User: The target is quinol monooxygenase YgiN from Granulicella.

Target sequence: MAFFGGGEKVQVVAEIHARTGCKEAVRAMLTALVVPSRKENGCKQYHLHEDTKNPGSFDTCEEWASEALLEEHLGRAKQTLEQAEPLLDGDLKLVVLKLLV

Starting binder: SSNLSPEEEEARAEVAAREFIKTAEEGAAAMLEEDGLFESAERAIERSIDAVPQLGLSEEAERRALEELRESLREIEELRRRR

The predicted pose of the binder on its target:
């Protein structure tokens, strides 16, 4: 049976925290990415969440067919992420995960 | 910035506004392509309109961004009424 090195699905969790007074702008920018991202090649899941106790704090939960396809997505999202950066409290945190079991 | 001429400051504000509008309109267009999610697209543009004051644009760039986004909203509403 052939092994596809580098073709394993990856999971992504991103944490995004808007600065005080910027939560509507950050919410609008992140919301605008959801449907286009779901249509991208390799996107298996893309969900945006807002912390119920901390409005303006957001998480994404994503699944991509491979790390290479995730990287293509990040390239396409780059302009929006750069636009959001000055509105964030701290850096966007993104963790790439591999399912072990 | 004190290092930029008024023309340069306005150009920066126009770029920022243009990028925000592009993001909002692409998201709404994707929703419309997904079997006529007109109300979702309308809500997304309304959310973007409400967000414009938080972007720190010049008064002129803010006014133009609001005008363009409101026009996009009217177009989506018209499409919804015609379906």
């Amino acid at each position: 049976m052939a092994f596809f090195g580098g073709g394993e699905k990856v999971q992504v969790v991103a944490e995004i925290h808007a600065r005080t007074g910027c939560k509507e702008a950050v919410r609008a920018m992140l919301t605008a990415l959801v449907v286009p991202s779901r249509k991208e090649n390799g996107c298996k899941q893309y969900h945006l969440h807002e912390d119920t106790k901390n409005p303006g704090s957001f998480d994404t939960c994503e699944e991509w067919a491979s790390e290479a396809l995730l990287e293509e997505h990040l390239g396409r999202a780059k302009q929006t992420l750069e636009q959001a950066e000055p509105l964030l409290d701290g850096d966007l945190k993104l963790v790439v995960l591999k399912l072990l079991v | 910035s004190s290092n930029l001429s008024p023309e340069e400051e306005e150009a920066r504000a126009e770029v920022a506004a243009r990028e925000f509008i592009k993001t909002a309109e692409e998201g709404a267009a994707a929703m419309l392509e997904e079997d006529g999610l007109f109300e979702s697209a309308e809500r997304a543009i309304e959310r973007s309109i409400d967000a414009v004051p938080q972007l720190g644009l010049s008064e002129e760039a803010e006014r133009r961004a609001l005008e363009e986004l409101r026009e996009s909203l009217r177009e989506i509403e018209e499409l919804r009424r015609r379906r």

Expert: All structures and binding effects here are computed, not measured.

User: What do the binder mutations Phe20→Ser, Ala30→Tyr and Glu34→Asp do?

Expert: The starting binder has no reliable placement on the target, so the original contacts are unknown. Predicted binding is reduced. This candidate cannot be placed either, leaving the drop unexplained, and the start remains the baseline.

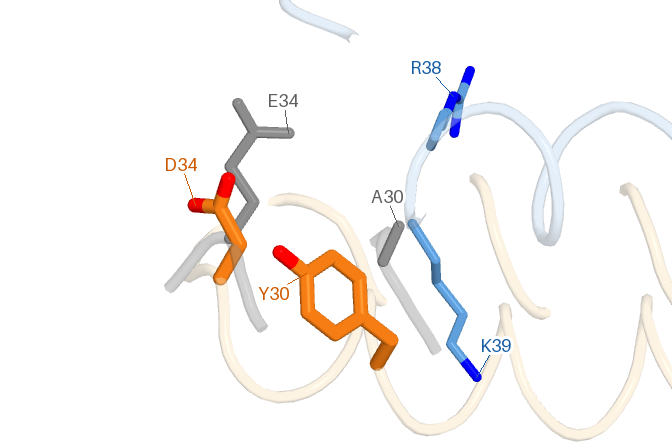
Ala30→Tyr and Glu34→Asp near target Arg38 and Lys39, with the old binder overlaid on the new pose (old side chains gray, new orange, target blue). The close-ups each come from a single predicted structure, whose polar contacts are dashed; the description keeps to bonds found in a majority of the models.

User: What about Phe38→Trp?

Expert: Phe38, in binder helix 2, has no assignable contacts. Predicted affinity increases greatly, and this candidate becomes the baseline. The binder now has a defined pose, yet Trp38 makes no consistent target contact, so its effect may be indirect, perhaps through helix packing.

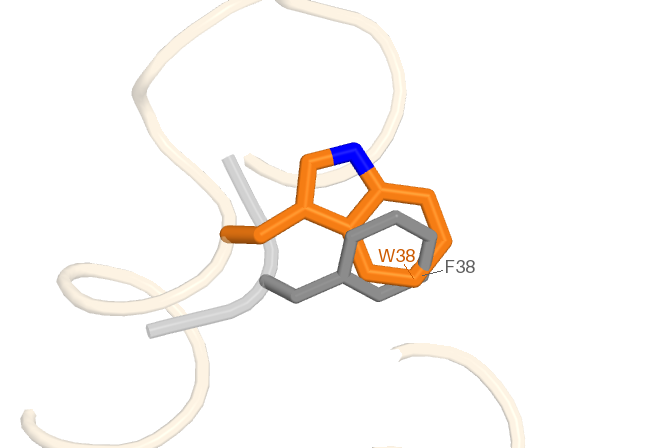
Phe38→Trp, with no target residue close enough to draw.

User: And Gly27→Leu, Ala51→Gly and Gln54→Lys?

Expert: Gly27 in binder helix 1 grazes target Ala32 and Pro36. In helix 2, Ala51 rests against target Glu24 and Ala25, while Gln54 hydrogen-bonds to the backbone of target Gly21, Lys23, Glu24 and Ala25. The modelled interaction gets much weaker, with no dependable pose. Crowding by leucine, helix loosening by glycine or lost hydrogen bonds could each contribute.

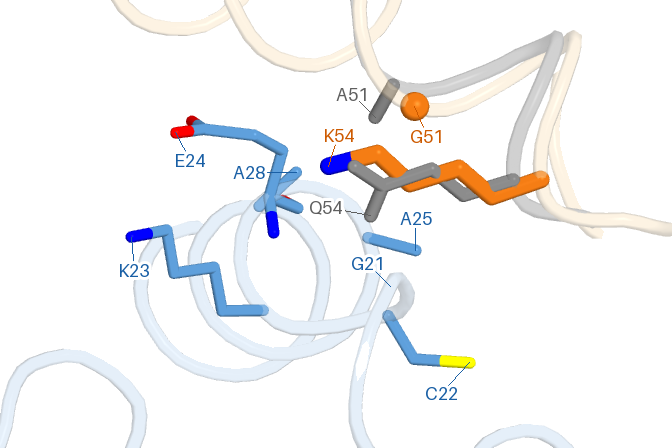
Gln54→Lys and Ala51→Gly overlaid near target Gly21 through Ala25 and Ala28.

User: How does Ala30→Pro fare?

Expert: Ala30 in binder helix 1 touches target Val35 and Pro36, and its backbone hydrogen-bonds to target Lys39. The mutation is expected to hurt badly. Placement becomes uncertain, plausibly because proline distorts the helix presenting that backbone.

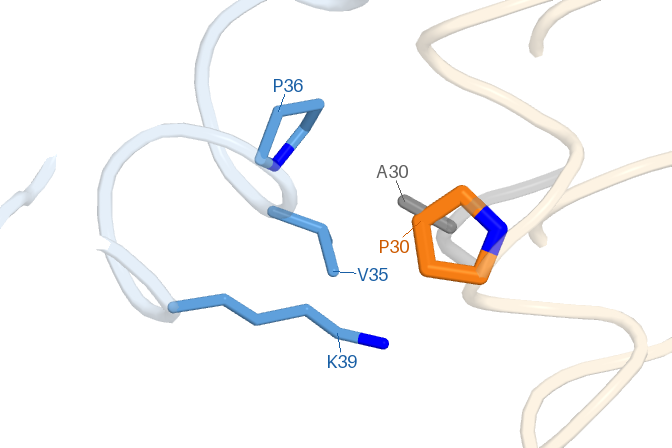
Ala30→Pro overlaid near target Val35, Pro36 and Lys39.

User: What does Glu34→Leu do?

Expert: Glu34, in a binder loop, lies against target Lys39 and forms a salt bridge with it. Predicted affinity decreases sharply. No clear pose emerges, probably because leucine cannot pair with the positive charge.

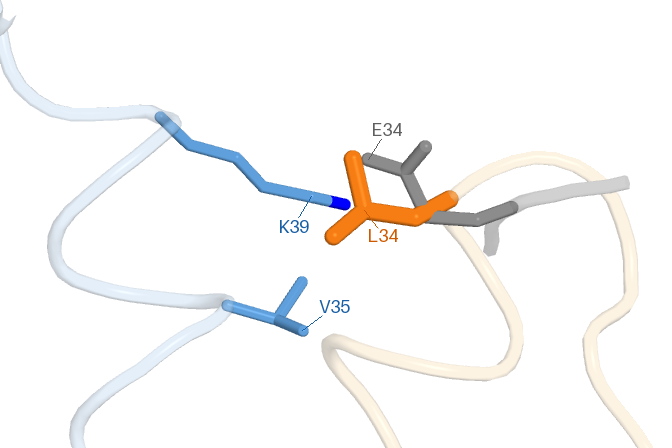
Glu34→Leu overlaid near target Val35 and Lys39.

User: What about Glu33→Leu, Glu34→Gln and Leu55→Ile?

Expert: Glu33 in binder helix 1 joins Glu34 in pairing with target Lys39, while Leu55 in helix 2 brushes target Ala25, Met29 and Leu87. This candidate is predicted to bind far more weakly. Its position is unresolved. Losing both charges is a likely cause, though isoleucine may contribute.

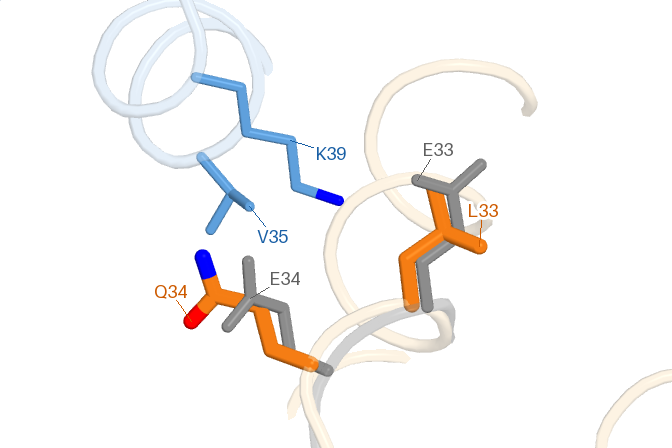
Glu34→Gln and Glu33→Leu overlaid near target Val35 and Lys39.

User: And Phe20→His?

Expert: Phe20 in binder helix 1 sits against target Ala28 and Met29. Predicted binding is greatly reduced, without a reliable pose. The smaller, more polar ring probably suits this hydrophobic patch poorly.

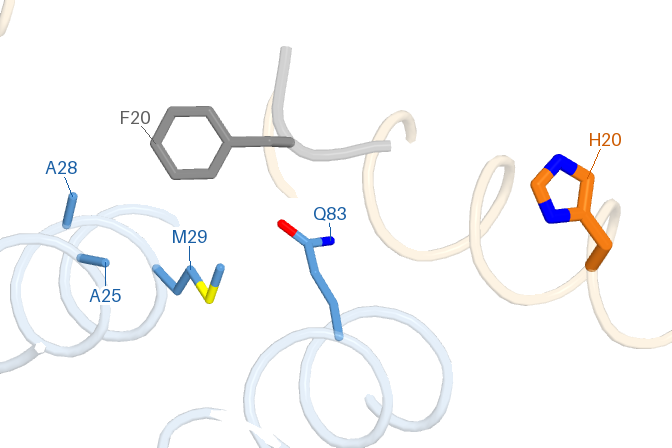
Phe20→His overlaid near target Ala25, Ala28, Met29 and Gln83.

User: What happens with Thr23→Val, Ser48→Phe and Gln54→Asp?

Expert: Thr23 in binder helix 1 touches target Thr80 and hydrogen-bonds to Gln83. In helix 2, Ser48 skims target Ala28 and Gln54 bonds to the target backbone. Predicted binding is essentially unchanged, so the baseline stays. Val23 meets target Met29, Leu33 and Thr80, and Phe48 covers target Ala28, Met29 and Ala32. Asp54 keeps backbone bonds only to target Glu24 and Ala25, so added packing may offset lost bonds.

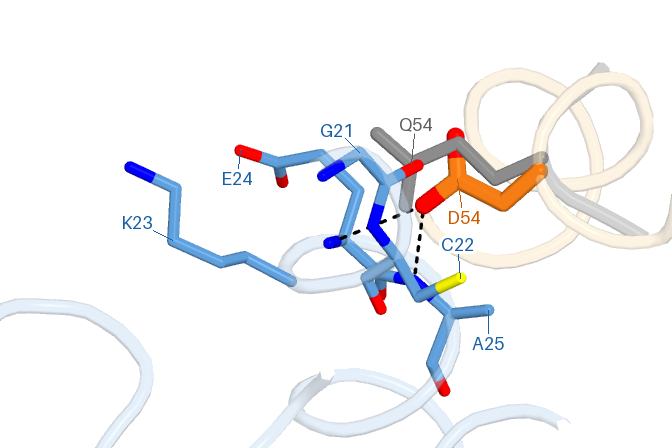
Gln54→Asp beside target Gly21 through Ala25.

User: How about Gly27→Trp, Glu34→Ala and Leu55→Ile?

Expert: Binder Gly27 and Leu55 touch the target lightly, while Glu34 pairs with target Lys39. Together the mutations are expected to hurt severely. The binder has no settled placement, possibly because tryptophan crowds the target helix while alanine removes a salt bridge.

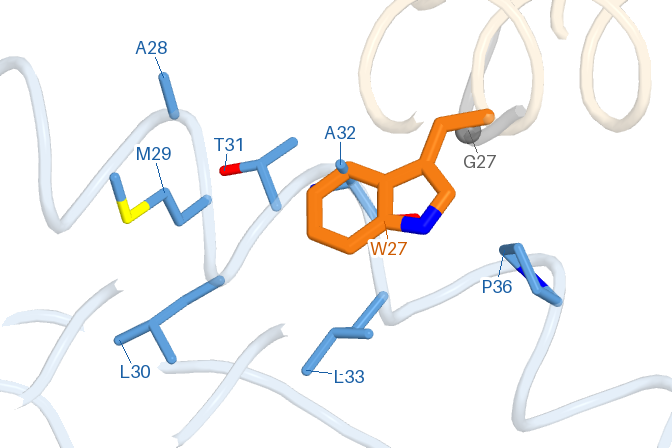
Gly27→Trp overlaid near target Ala28 through Leu33 and Pro36.

User: What does Ala51→Tyr do?

Expert: Binder Ala51 tucks its methyl against target Glu24 and Ala25. The modelled interaction gets far weaker, and the pose is uncertain. There is probably too little room for a ring.

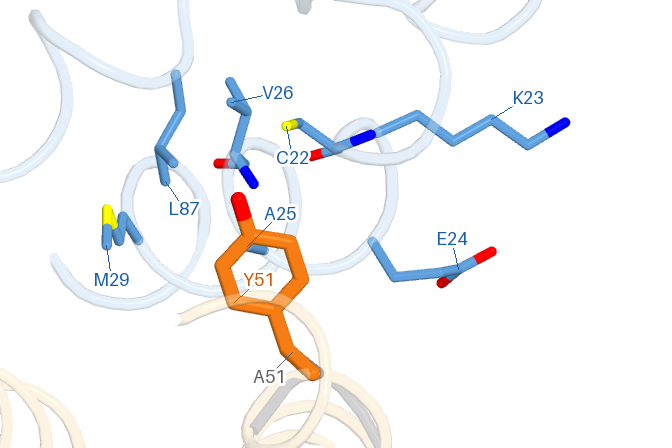
Ala51→Tyr overlaid near target Glu24, Ala25, Met29 and Leu87.

User: And Ala51→Ser?

Expert: This alters the same contact with target Glu24 and Ala25. Predicted affinity again decreases steeply, with no trustworthy pose. Serine is small, so bulk cannot be the whole story. Burying a hydroxyl or weakening the helix may be costly.

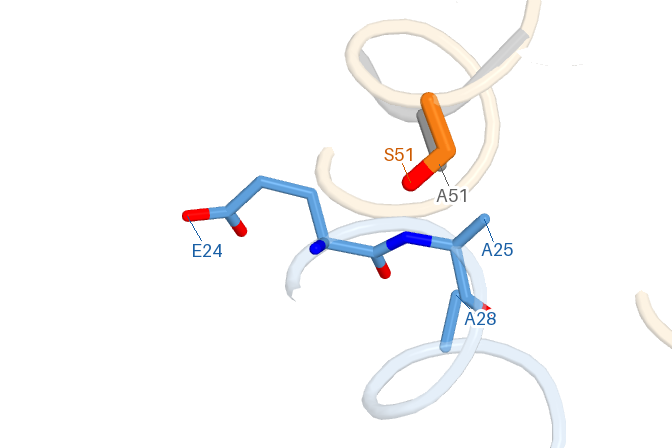
Ala51→Ser overlaid near target Glu24, Ala25 and Ala28.

User: What about Glu33→Asp?

Expert: Binder Glu33 forms a salt bridge with target Lys39. The candidate is predicted to bind more weakly. Asp33 keeps the bridge, and binder Ala30 gains packing against that lysine, but binder Phe20 loses target Ala28. The shorter acid may shift the binder.

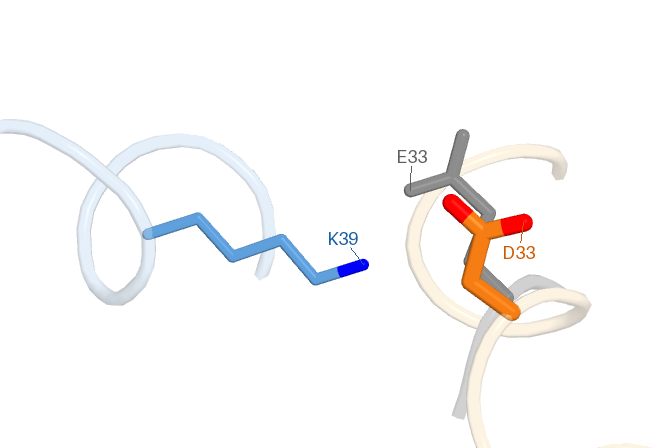
Glu33→Asp beside target Lys39.

User: How does Glu34→Trp fare?

Expert: Binder Glu34 offers target Lys39 both packing and an opposite charge. Predicted binding is strongly reduced, and placement is unclear. As with leucine, hydrophobic surface seems no substitute for the acid.

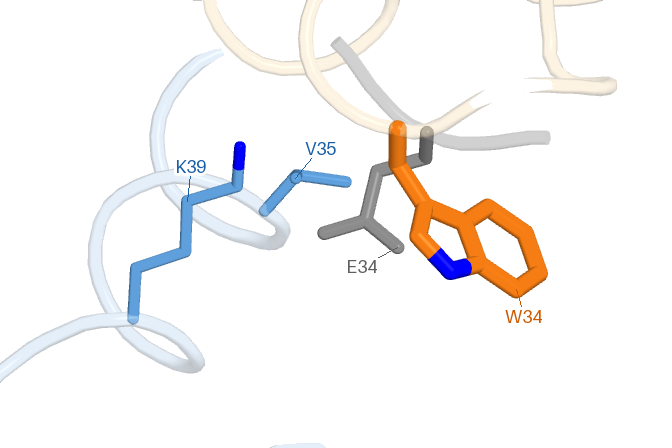
Glu34→Trp overlaid near target Val35 and Lys39.

User: What about Lys22→His, Thr23→Tyr and Ala51→Leu?

Expert: In binder helix 1, Lys22 grazes target Gln79 and Thr23 contacts target Thr80 and Gln83. Binder Ala51 faces target Glu24 and Ala25. The modelled interaction gets much weaker, with no defined pose. Crowding by Leu51 would fit that position's sensitivity, but the effects cannot be separated.

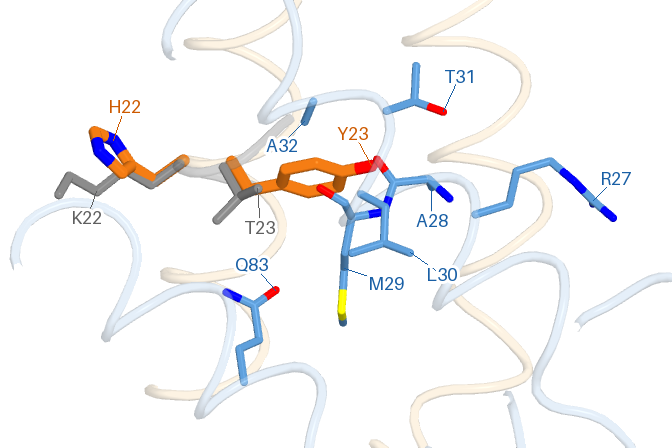
Thr23→Tyr and Lys22→His overlaid near target Arg27 through Ala32 and Gln83.

User: And Ala13→Asn, Gln54→Glu and Glu75→Arg?

Expert: Ala13 and Glu75, in binder helices 1 and 3, make no lasting target contact, while Gln54 bonds to the target backbone. Predicted binding is improved, and all three mutations enter the baseline.

Glu54 hydrogen-bonds to the backbone of target Lys23, Glu24 and Ala25. These begin a helix, where free amide groups generally welcome negative charge. Binder Ala30 also gains packing with target Lys39, and binder Leu37 with target Val35. Glu54 may combine that charge with a reach aspartate lacks, but no candidate isolates it.

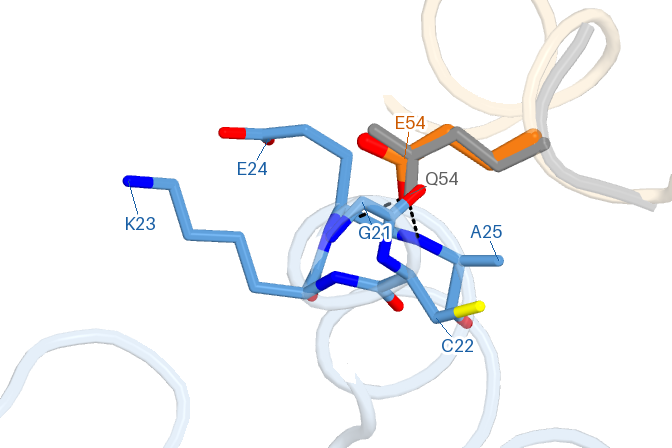
Gln54→Glu beside target Gly21 through Ala25.

User: What does Arg47→Met do?

Expert: Arg47 in binder helix 2 leans on target Ala28. Predicted affinity decreases greatly. Met47 touches target Ala28 and Thr31, while binder Thr23 loses a hydrogen bond to target Thr80. These contacts do not readily explain so large a drop.

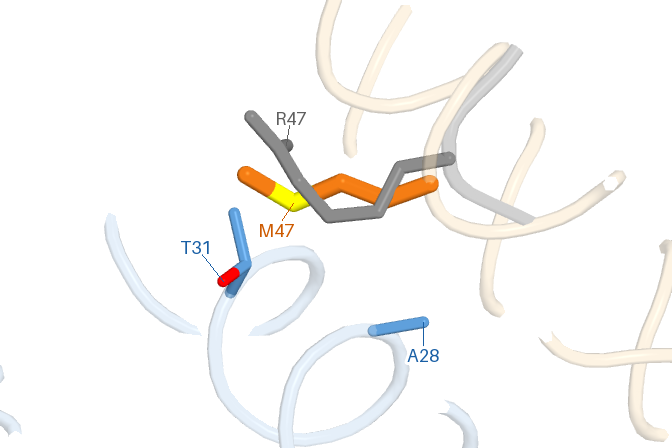
Arg47→Met beside target Ala28 and Thr31.

User: How about Glu33→His?

Expert: Binder Glu33 pairs with target Lys39. The mutation is expected to hurt a great deal. His33 only brushes the lysine, so the missing salt bridge is the likely reason.

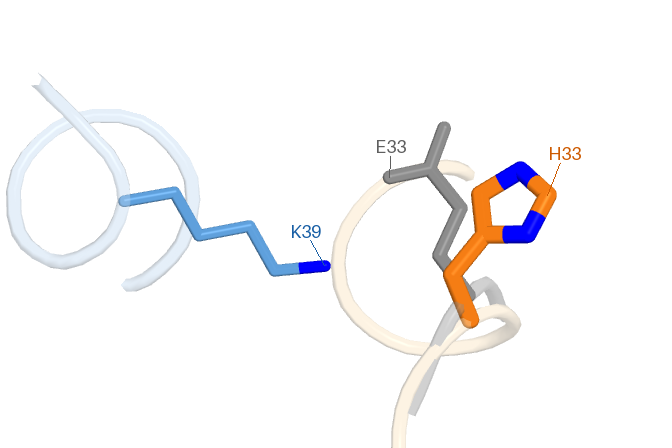
Glu33→His beside target Lys39.

User: And Glu19→Ala?

Expert: Glu19 in binder helix 1 has a backbone hydrogen bond with target Gln83. This candidate is predicted to bind more tightly and becomes the baseline.

Ala19 only skims target Thr80 and Gln83, and binder Lys22 and Thr23 lose hydrogen bonds to target Gln79 and Thr80, respectively. However, binder Arg12 gains a salt bridge with target Glu85 and packing against Pro86, despite nearing the like-charged target Arg19. The smaller side chain may let helix 1 settle differently.

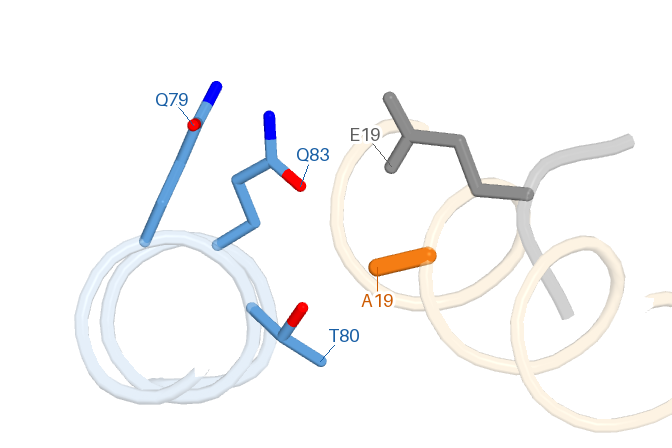
Glu19→Ala beside target Gln79, Thr80 and Gln83.

User: Which design comes out best, and what does this target want?

Expert: The best carries Ala13→Asn, Glu19→Ala, Phe38→Trp, Gln54→Glu and Glu75→Arg. It has a confidently modelled interface and is predicted to bind far more tightly than the start.

Final binder: SSNLSPEEEEARNEVAARAFIKTAEEGAAAMLEEDGLWESAERAIERSIDAVPELGLSEEAERRALEELRESLRRIEELRRRR

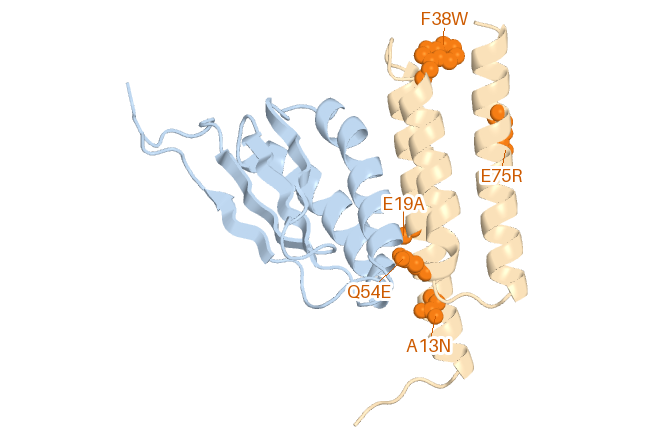
The final complex, with the target pale blue, the binder pale orange and side chains that differ from the start as orange spheres.

The predictions favor glutamates at binder positions 33 and 34 to pair with target Lys39, and a long hydrogen-bond acceptor at 54 for the backbone of target Lys23 through Ala25. Between these anchors, they favor hydrophobic Phe20 against target Ala25, Ala28 and Met29, with alanines at the close contacts of binder positions 30 and 51.

They also favor keeping binder Arg47, a small residue at 19 with Arg12 reaching target Glu85, and Trp38, although it has no steady target contact. They disfavor neutralizing binder position 33 or 34, shortening the acid at 33, proline at 30, a more polar residue at 20, and bulk or a hydroxyl at 51.